# Tuning a minibinder against a Brevundimonas DUF6265 protein

The starting design is a three-helix, 63-residue minibinder lying across the strands of a DUF6265 domain-containing protein from Brevundimonas. All structures and binding outcomes here are computed, not measured.

Target: MPIIAALAAAAALAEPTAADLSWFSGYWLTCEDGQEVSETWSDPRGGLLAGHGMTLAGGRASFEMFRIAPHEGGVAYFAQPGGQPPVIFPATEVTATRAVFVNPENDFPQRITYTLDGDRLTARIDGQMNGQPQDMEWRYRKAELNARCPT

Starting design: DIEELIEKVLDYATENKSSLFASFIDRKIKKILDSGNLTPDDEEFLIEVILKYVAYEIENEEQ

Here is the predicted structure of the unmutated complex.
């Protein structure tokens, strides 16, 4: 087998890693619907991306820790609301501009999707909640770390 | 009375759920209240969230 053909075959069989999701890195902010919603993500380090999210709405604040990390031969999104034990969403699609994470056993959502378009990142959740389809999107812009929504 | 229940549900959504879930619940409830017309789907959504809040309260009383 020629070296070039062997390298192409190896690349075609490669499992996704955290480095394939380096486009997550940064501070992402949306100011829609009277809310300040942000996600902060590290660059890939040691096979991980680590981050956190915050929502400021109606005088309330909430926070979530998360990571993208190795799981069962690929990667998964580990969601830790308020630092609670993780809910794990294995990746089902990873490209240069799209990542899909699915857990059919979760109450809601069962699917989390990130889509990159330049300096815009869309996070989407969807699934069934008591047999009813539900979905929502957050349309983030890349911003300076800790930037705040205008008052 | 209803306003007080909604505030407790929003507290619940903030304290014990993901940041996106908190945002989702706040946006959905705000949309329902702003519409001025409660559809059957809106009723089902509110009932489901209230039941999650009640289940959470029961679980916390056991601790």
């Amino acid at each position: 087998m020629p070296i070039i053909a062997a390298l192409a075959a190896a690349a075609a069989l490669a499992e996704p890693t955290a480095a394939d999701l380096s486009w997550f890195s940064g501070y992402w902010l949306t100011c829609e619907d009277g809310q300040e919603v942000s996600e902060t993500w590290s660059d890939p380090r040691g096979g991980l991306l680590a981050g956190h999210g915050m929502t400021l709405a109606g005088g309330r604040a909430s926070f979530e820790m998360f990571r993208i990390a190795p799981h069962e031969g690929g990667v998964a999104y580990f969601a830790q609301p308020g630092g609670q034990p993780p809910v794990i969403f294995p990746a089902t699609e990873v490209t240069a501009t799209r990542a899909v994470f699915v857990n059919p056993e979760n109450d809601f959502p069962q699917r989390i999707t990130y889509t990159l378009d330049g300096d815009r990142l869309t996070a989407r959740i969807d699934g069934q909640m008591n047999g009813q389809p539900q979905d929502m999107e957050w349309r983030y812009r890349k911003a300076e770390l800790n930037a705040r929504c205008p008052t | 009375d209803i306003e007080e229940l909604i505030e407790k549900v929003l507290d619940y959504a903030t304290e014990n759920k993901s940041s996106l879930f908190a945002s989702f619940i706040d946006r959905k409830i705000k949309k329902i209240l702003d519409s001025g017309n409660l559809t059957p789907d809106d009723e089902e959504f509110l009932i489901e969230v209230i039941l999650k809040y009640v289940a959470y309260e029961i679980e916390n009383e056991e601790q």

Binder helix 1 gathers around target Arg60, helix 2 covers target Phe108, Met136 and Trp138, and helix 3 meets target Met129. Each round mutates the baseline, the best binder so far.

## Ser18His + Phe45Leu

Loop residue Ser18 grazes target Glu64 and Pro81; Phe45, in helix 3, rests on target Met129 and Gln134. Is this pair positive, negative or null for predicted affinity?

Strongly negative, most likely. No reliable bound arrangement emerges, leaving the cause unclear.

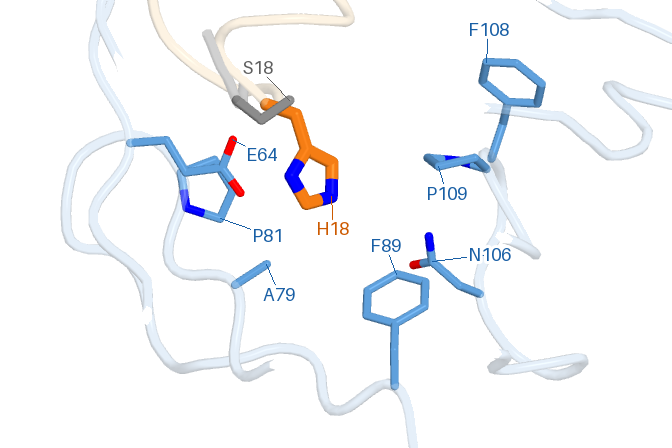
Ser18His, old side chain gray and new orange, with target residues including Glu64 and Pro81 in blue. In every panel, a dashed line is a polar contact in that particular model; the text goes by what most predictions agree on, which may be fewer bonds.

## Glu44Leu

Glu44, in helix 3, leans on target Gln132. Is any binding penalty predicted?

None, and no bonus either. Leucine only brushes Gln132, suggesting that this contact matters little. The baseline stays.

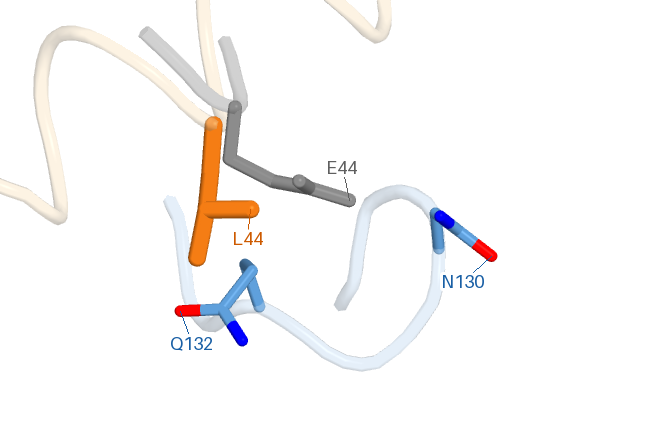
Glu44Leu with target Asn130 and Gln132.

## Leu10Asp

Leu10, in helix 1, lies against target Arg60. Is aspartate expected to enhance affinity, reduce it or leave it alone?

Reduce it, greatly, with no dependable placement. Although aspartate complements arginine's charge, nonpolar contact with its stem probably matters more here.

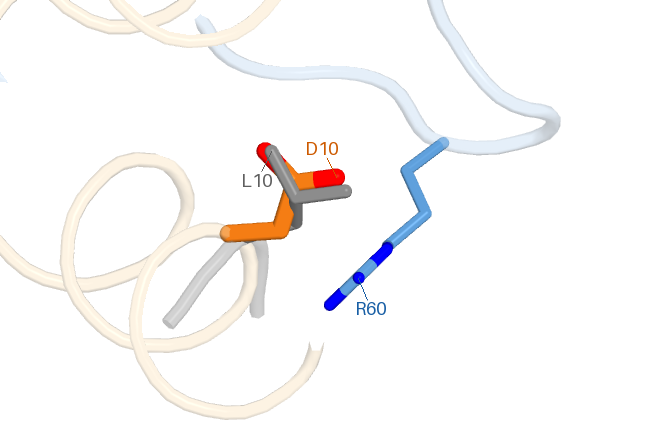
Leu10Asp with target Arg60.

## Asp11Asn + Ser23Thr

Asp11 forms a salt bridge with target Arg60; Ser23, in helix 2, hydrogen-bonds to target Gln35 and Trp138. Is modelled binding better or worse?

Far worse, without a convincing complex. Lost charge or crowding by threonine's methyl group could be responsible.

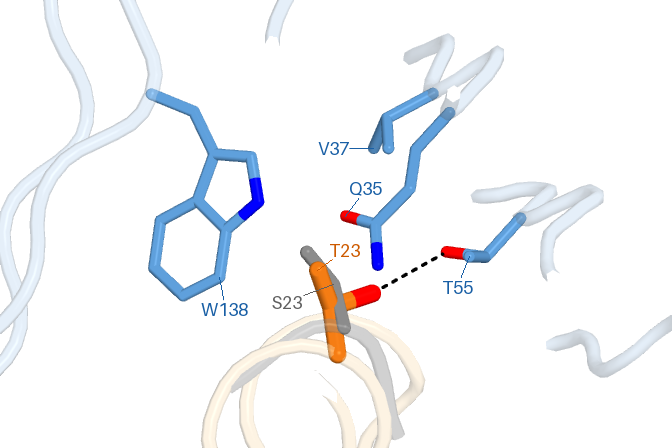
Ser23Thr with target Gln35, Thr55 and Trp138.

## Ser18Ala + Phe45Leu

Ser18 skims target Glu64 and Pro81, while Phe45 meets target Met129 and Gln134. What is the predicted consequence for binding?

A steep decline. Ala18 rests on Pro81 and Leu45 keeps both partners, but binder Lys28 loses its hydrogen bond to Gln134. Both Leu45 variants also replace Ser18, so either position could be responsible.

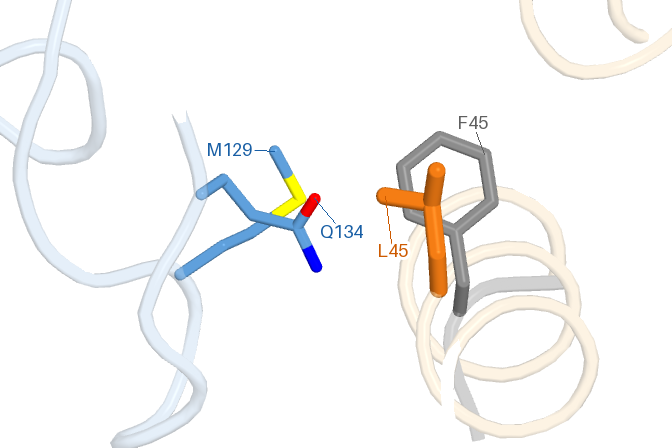
Phe45Leu with target Met129 and Gln134.

## Phe24Met + Asp26His

In helix 2, Phe24 sits among target Phe108, Gln134, Met136 and Trp138; Asp26 hydrogen-bonds to target Gln35 and touches Ala57. Does modelled binding tighten or loosen?

It tightens, and this becomes the baseline. Met24 trades target Gln134 for Asp135, while His26 gives up the Gln35 bond and reaches target Arg60. Flexible methionine may fit better, though neither mutation is tested alone.

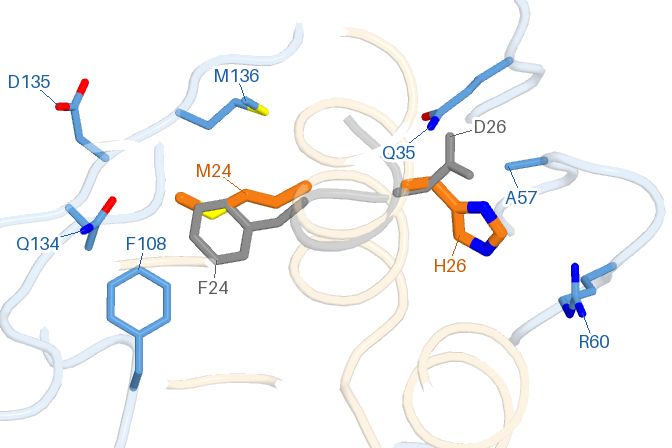
Phe24Met + Asp26His with target Ala57, Arg60, Phe108 and Met136.

## Ser18Tyr + Met24Ile

Ser18 now rests on target Pro81; Met24 contacts target Phe108, Asp135, Met136 and Trp138. How does this pair rate for predicted affinity?

Strongly negative, with no trustworthy placement. Tyrosine may crowd the loop, or branched isoleucine may fit the hydrophobic patch poorly.

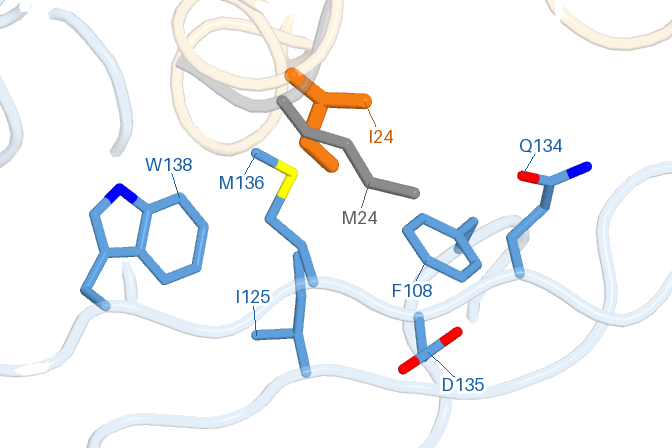
Met24Ile with target Phe108, Met136 and Trp138.

## Glu15Met + Leu20Ile + Phe21Leu + Glu48Gln

Glu15 grazes target Gln84, Leu20 touches target Ile125 and Trp138, Phe21 meets target Phe108 and Met129, and Glu48 contacts target Met129 and Asn130. Is there a predicted binding penalty?

Yes, a large one. No reliable complex emerges, perhaps because neighbouring hydrophobic contacts are reshaped together.

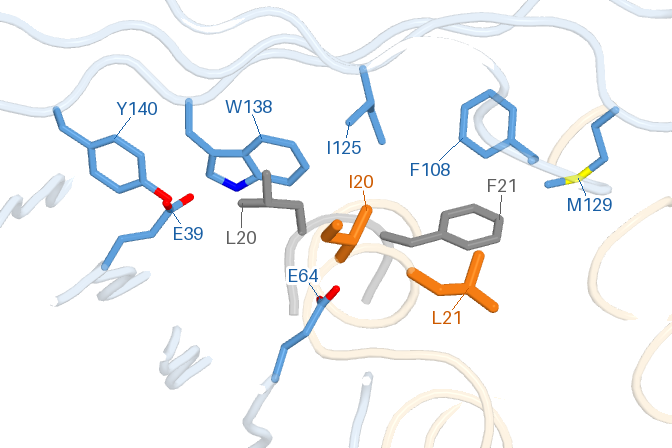
Leu20Ile + Phe21Leu with target Phe108, Ile125, Met129 and Trp138.

## Leu10Val

Leu10 flanks target Arg60. Is valine predicted to be affinity-enhancing, reducing or neutral?

Affinity-reducing. Valine still touches Arg60, but binder Glu7 loses its backbone hydrogen bond there. Leucine's longer nonpolar shape may seat helix 1 better.

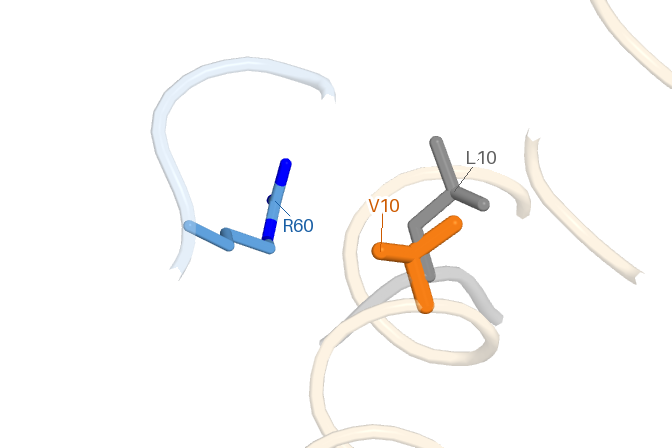
Leu10Val with target Arg60.

## Leu10Asn + Glu15Ser + Ser19Thr + Glu48Gln

Leu10, Glu15 and Glu48 meet target Arg60, Gln84 and Asn130 respectively; Ser19, starting helix 2, hydrogen-bonds to target Thr55 and Glu64. Does predicted binding fare better or worse?

Far worse. Thr19 touches more of the sheet but loses serine's side-chain bonds to Thr55, and Ser15 has no steady partner. Those losses, or polar Asn10 against Arg60, may contribute.

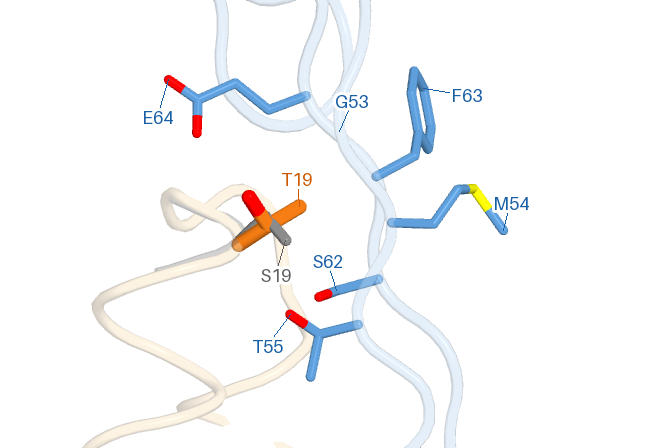
Ser19Thr with target Met54, Thr55 and Glu64.

## Arg27Asn

Arg27, in helix 2, pairs with target Asp33, lies on target Met136 and Trp138, and hydrogen-bonds to target Glu137's backbone. What is the expected effect on binding?

Decline. Asn27 hydrogen-bonds to Asp33 and touches Met136, but apparently lacks the charge and reach to replace arginine.

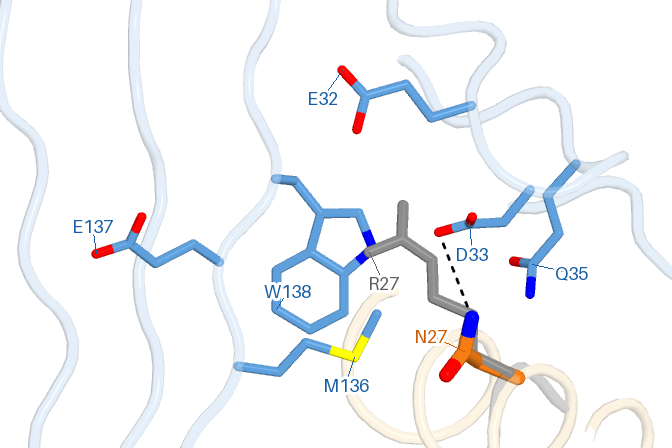
Arg27Asn with target Asp33, Met136, Glu137 and Trp138.

## Glu15Lys + Leu20Val + Arg27Ala + Glu48Asp

Glu15 skims target Gln84, Leu20 spans target Ile125 and Trp138, Arg27 pairs with target Asp33, and Glu48 bonds to target Asn130. Is computed binding tighter or looser?

Much looser. Asp48 keeps its bond, but Val20 misses Ile125 and Ala27 cannot form a salt bridge. Shortening these central side chains plausibly contributes.

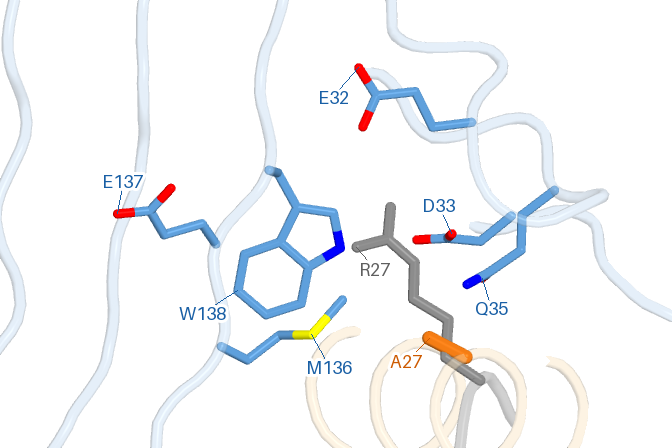
Arg27Ala with target Asp33, Met136 and Trp138.

## Leu10Ile + Glu15Arg + Glu44Gln + Glu48Gln

Leu10 touches target Arg60, Glu15 grazes target Gln84, and Glu44 and Glu48 meet target Gln132 and Asn130 respectively. Is the predicted affinity effect positive, negative or null?

Negative, most likely. These contacts largely persist, though Gln44's fades and binder Glu7 again loses its backbone bond. Isoleucine, branched like valine, may shift helix 1, but its effect is not isolated.

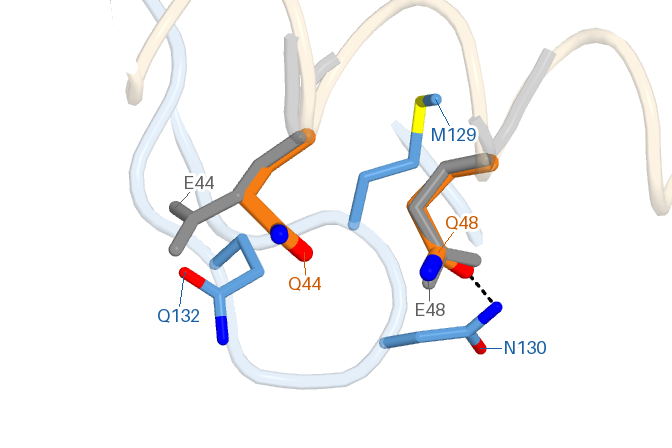
Glu44Gln + Glu48Gln with target Met129, Asn130 and Gln132.

## Leu10Gln + Ser19Val + Leu20Phe + Phe21Tyr

Leu10 flanks target Arg60, Ser19 bonds to target Thr55, and Leu20 and Phe21 cover target Ile125, Trp138, Phe108 and Met129. Is any binding cost expected?

Yes, a heavy one. Phe20 adds target Glu39 and Ala123, but Val19 cannot make side-chain hydrogen bonds, and binder Glu7 loses its salt bridge. The extra packing seemingly fails to compensate.

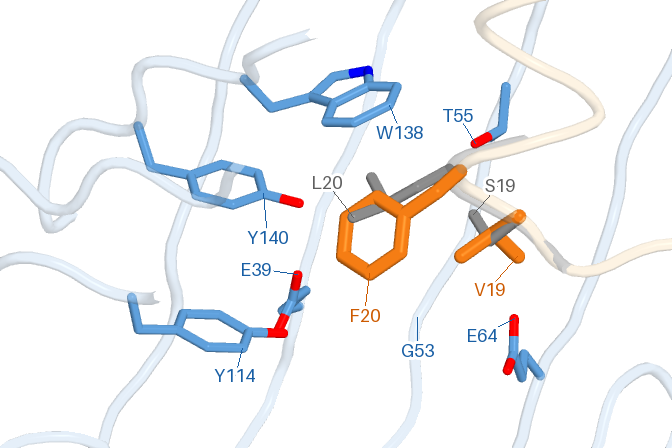
Ser19Val + Leu20Phe with target Glu39, Thr55 and Trp138.

## Lys52Met

Lys52, in helix 3, forms a salt bridge with target Asp107. How should methionine's predicted effect on affinity be categorised?

Affinity-enhancing, and it joins the baseline. Met52 settles on target Met129. Nonpolar contact here may be worth more than a salt bridge competing with water.

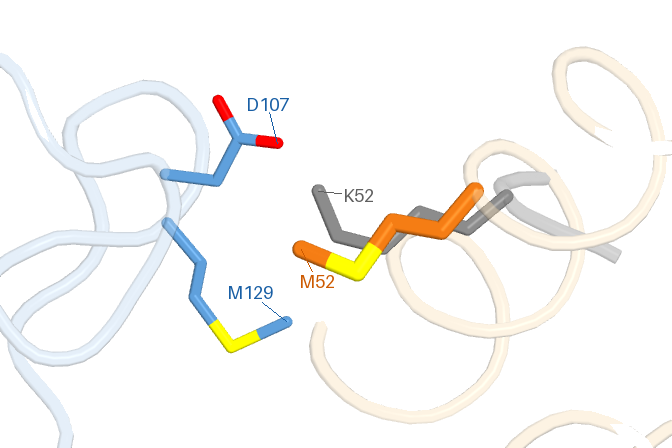
Lys52Met with target Asp107 and Met129.

## Asp11Tyr + Phe21Val + Ser23Leu + His26Tyr

Asp11 pairs with target Arg60, Phe21 spans target Phe108 and Met129, Ser23 bonds to target Gln35 and Trp138, and His26 touches target Ala57 and Arg60. Is modelled binding better or worse than the baseline's?

Far worse. Tyr11 loses the salt bridge, Val21 misses Met129, and Leu23 forfeits the hydrogen bonds. Together these losses probably outweigh new packing by Leu23 and Tyr26.

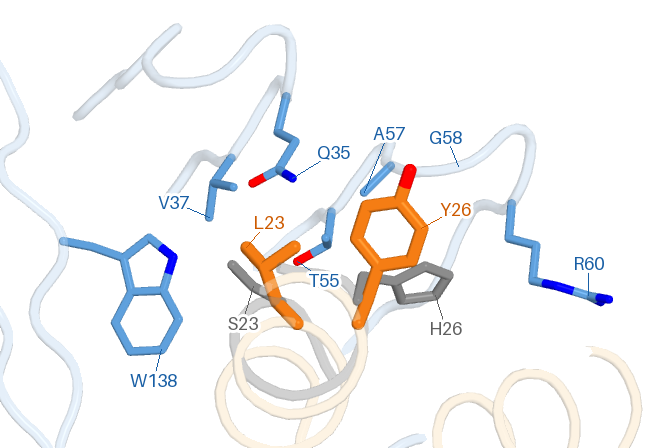
Ser23Leu + His26Tyr with target Gln35, Val37, Ala57 and Trp138.

## Glu7Arg + Glu48Lys

Glu7, in helix 1, pairs with target Arg60; Glu48 contacts target Met129 and Asn130. What follows for predicted binding?

A decline. Lys48 keeps both neighbours and adds target Gln132, while Arg7 retains only the backbone bond. Placing positive charge beside Arg60 is a plausible cause.

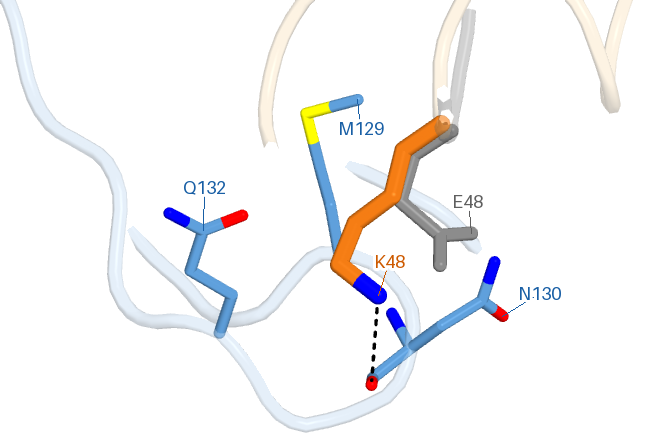
Glu48Lys with target Met129, Asn130 and Gln132.

## Thr14Ala + Lys17Arg + Ser19His + Phe45Trp

Thr14 lies along target Arg60 to Ser62, loop residue Lys17 grazes target Pro81, Ser19 bonds to target Met54, Thr55 and Glu64, and Phe45 covers target Met129 and Gln134. Is modelled binding tightened or loosened?

Tightened, by the look of it, and all four carry forward. Ala14's backbone bonds to Ser62; Arg17 pairs with target Asp107 and bonds to target Phe108's backbone. His19 keeps serine's bonding partners and adds target Glu39, while Trp45 preserves phenylalanine's contacts. The new polar links may explain the gain, but no single mutation can be credited.

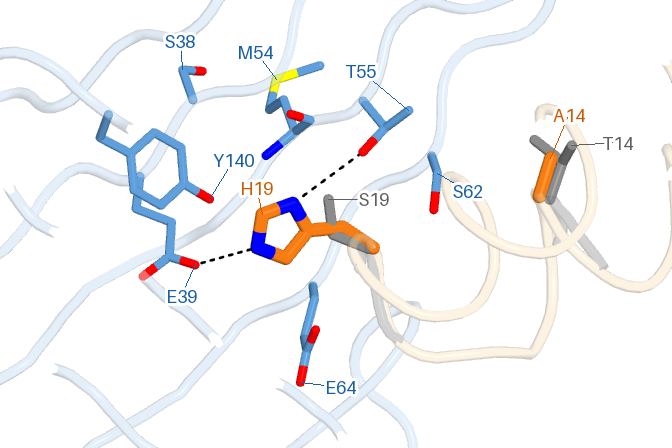
Ser19His + Thr14Ala with target Glu39, Thr55, Ser62 and Glu64.

## What does this target want from a binder?

The best design carries Thr14Ala + Lys17Arg + Ser19His + Phe24Met + Asp26His + Phe45Trp + Lys52Met and is predicted to bind far better than the start.

Final design: DIEELIEKVLDYAAENRSHLFASMIHRKIKKILDSGNLTPDDEEWLIEVILMYVAYEIENEEQ

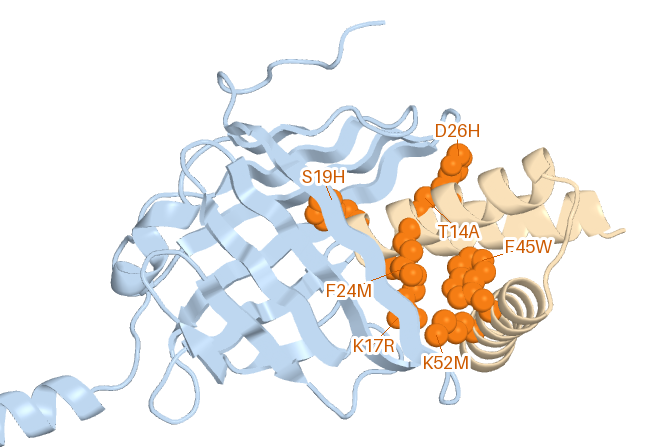
The final complex, target pale blue and binder pale orange, with side chains changed from the start as orange spheres.

On helix 1, the predictions favor acidic Glu7 and Asp11 with nonpolar Leu10 around target Arg60. On helix 2, they favor hydrophobic Leu20, Phe21 and Met24 over target Phe108, Ile125 and Trp138, hydrogen-bonding side chains at positions 19 and 23, and long, positive Arg27 facing target Asp33. Elsewhere, they favor Met52 and an aromatic residue at position 45 against target Met129, with binder Arg17 reaching target Asp107.

The clearest things to avoid are shortening Leu10 or Arg27. Evidence from combined mutations also cautions against replacing Ser18, shrinking the hydrophobic residues, or trading hydrogen bonds for bulk at positions 19 and 23.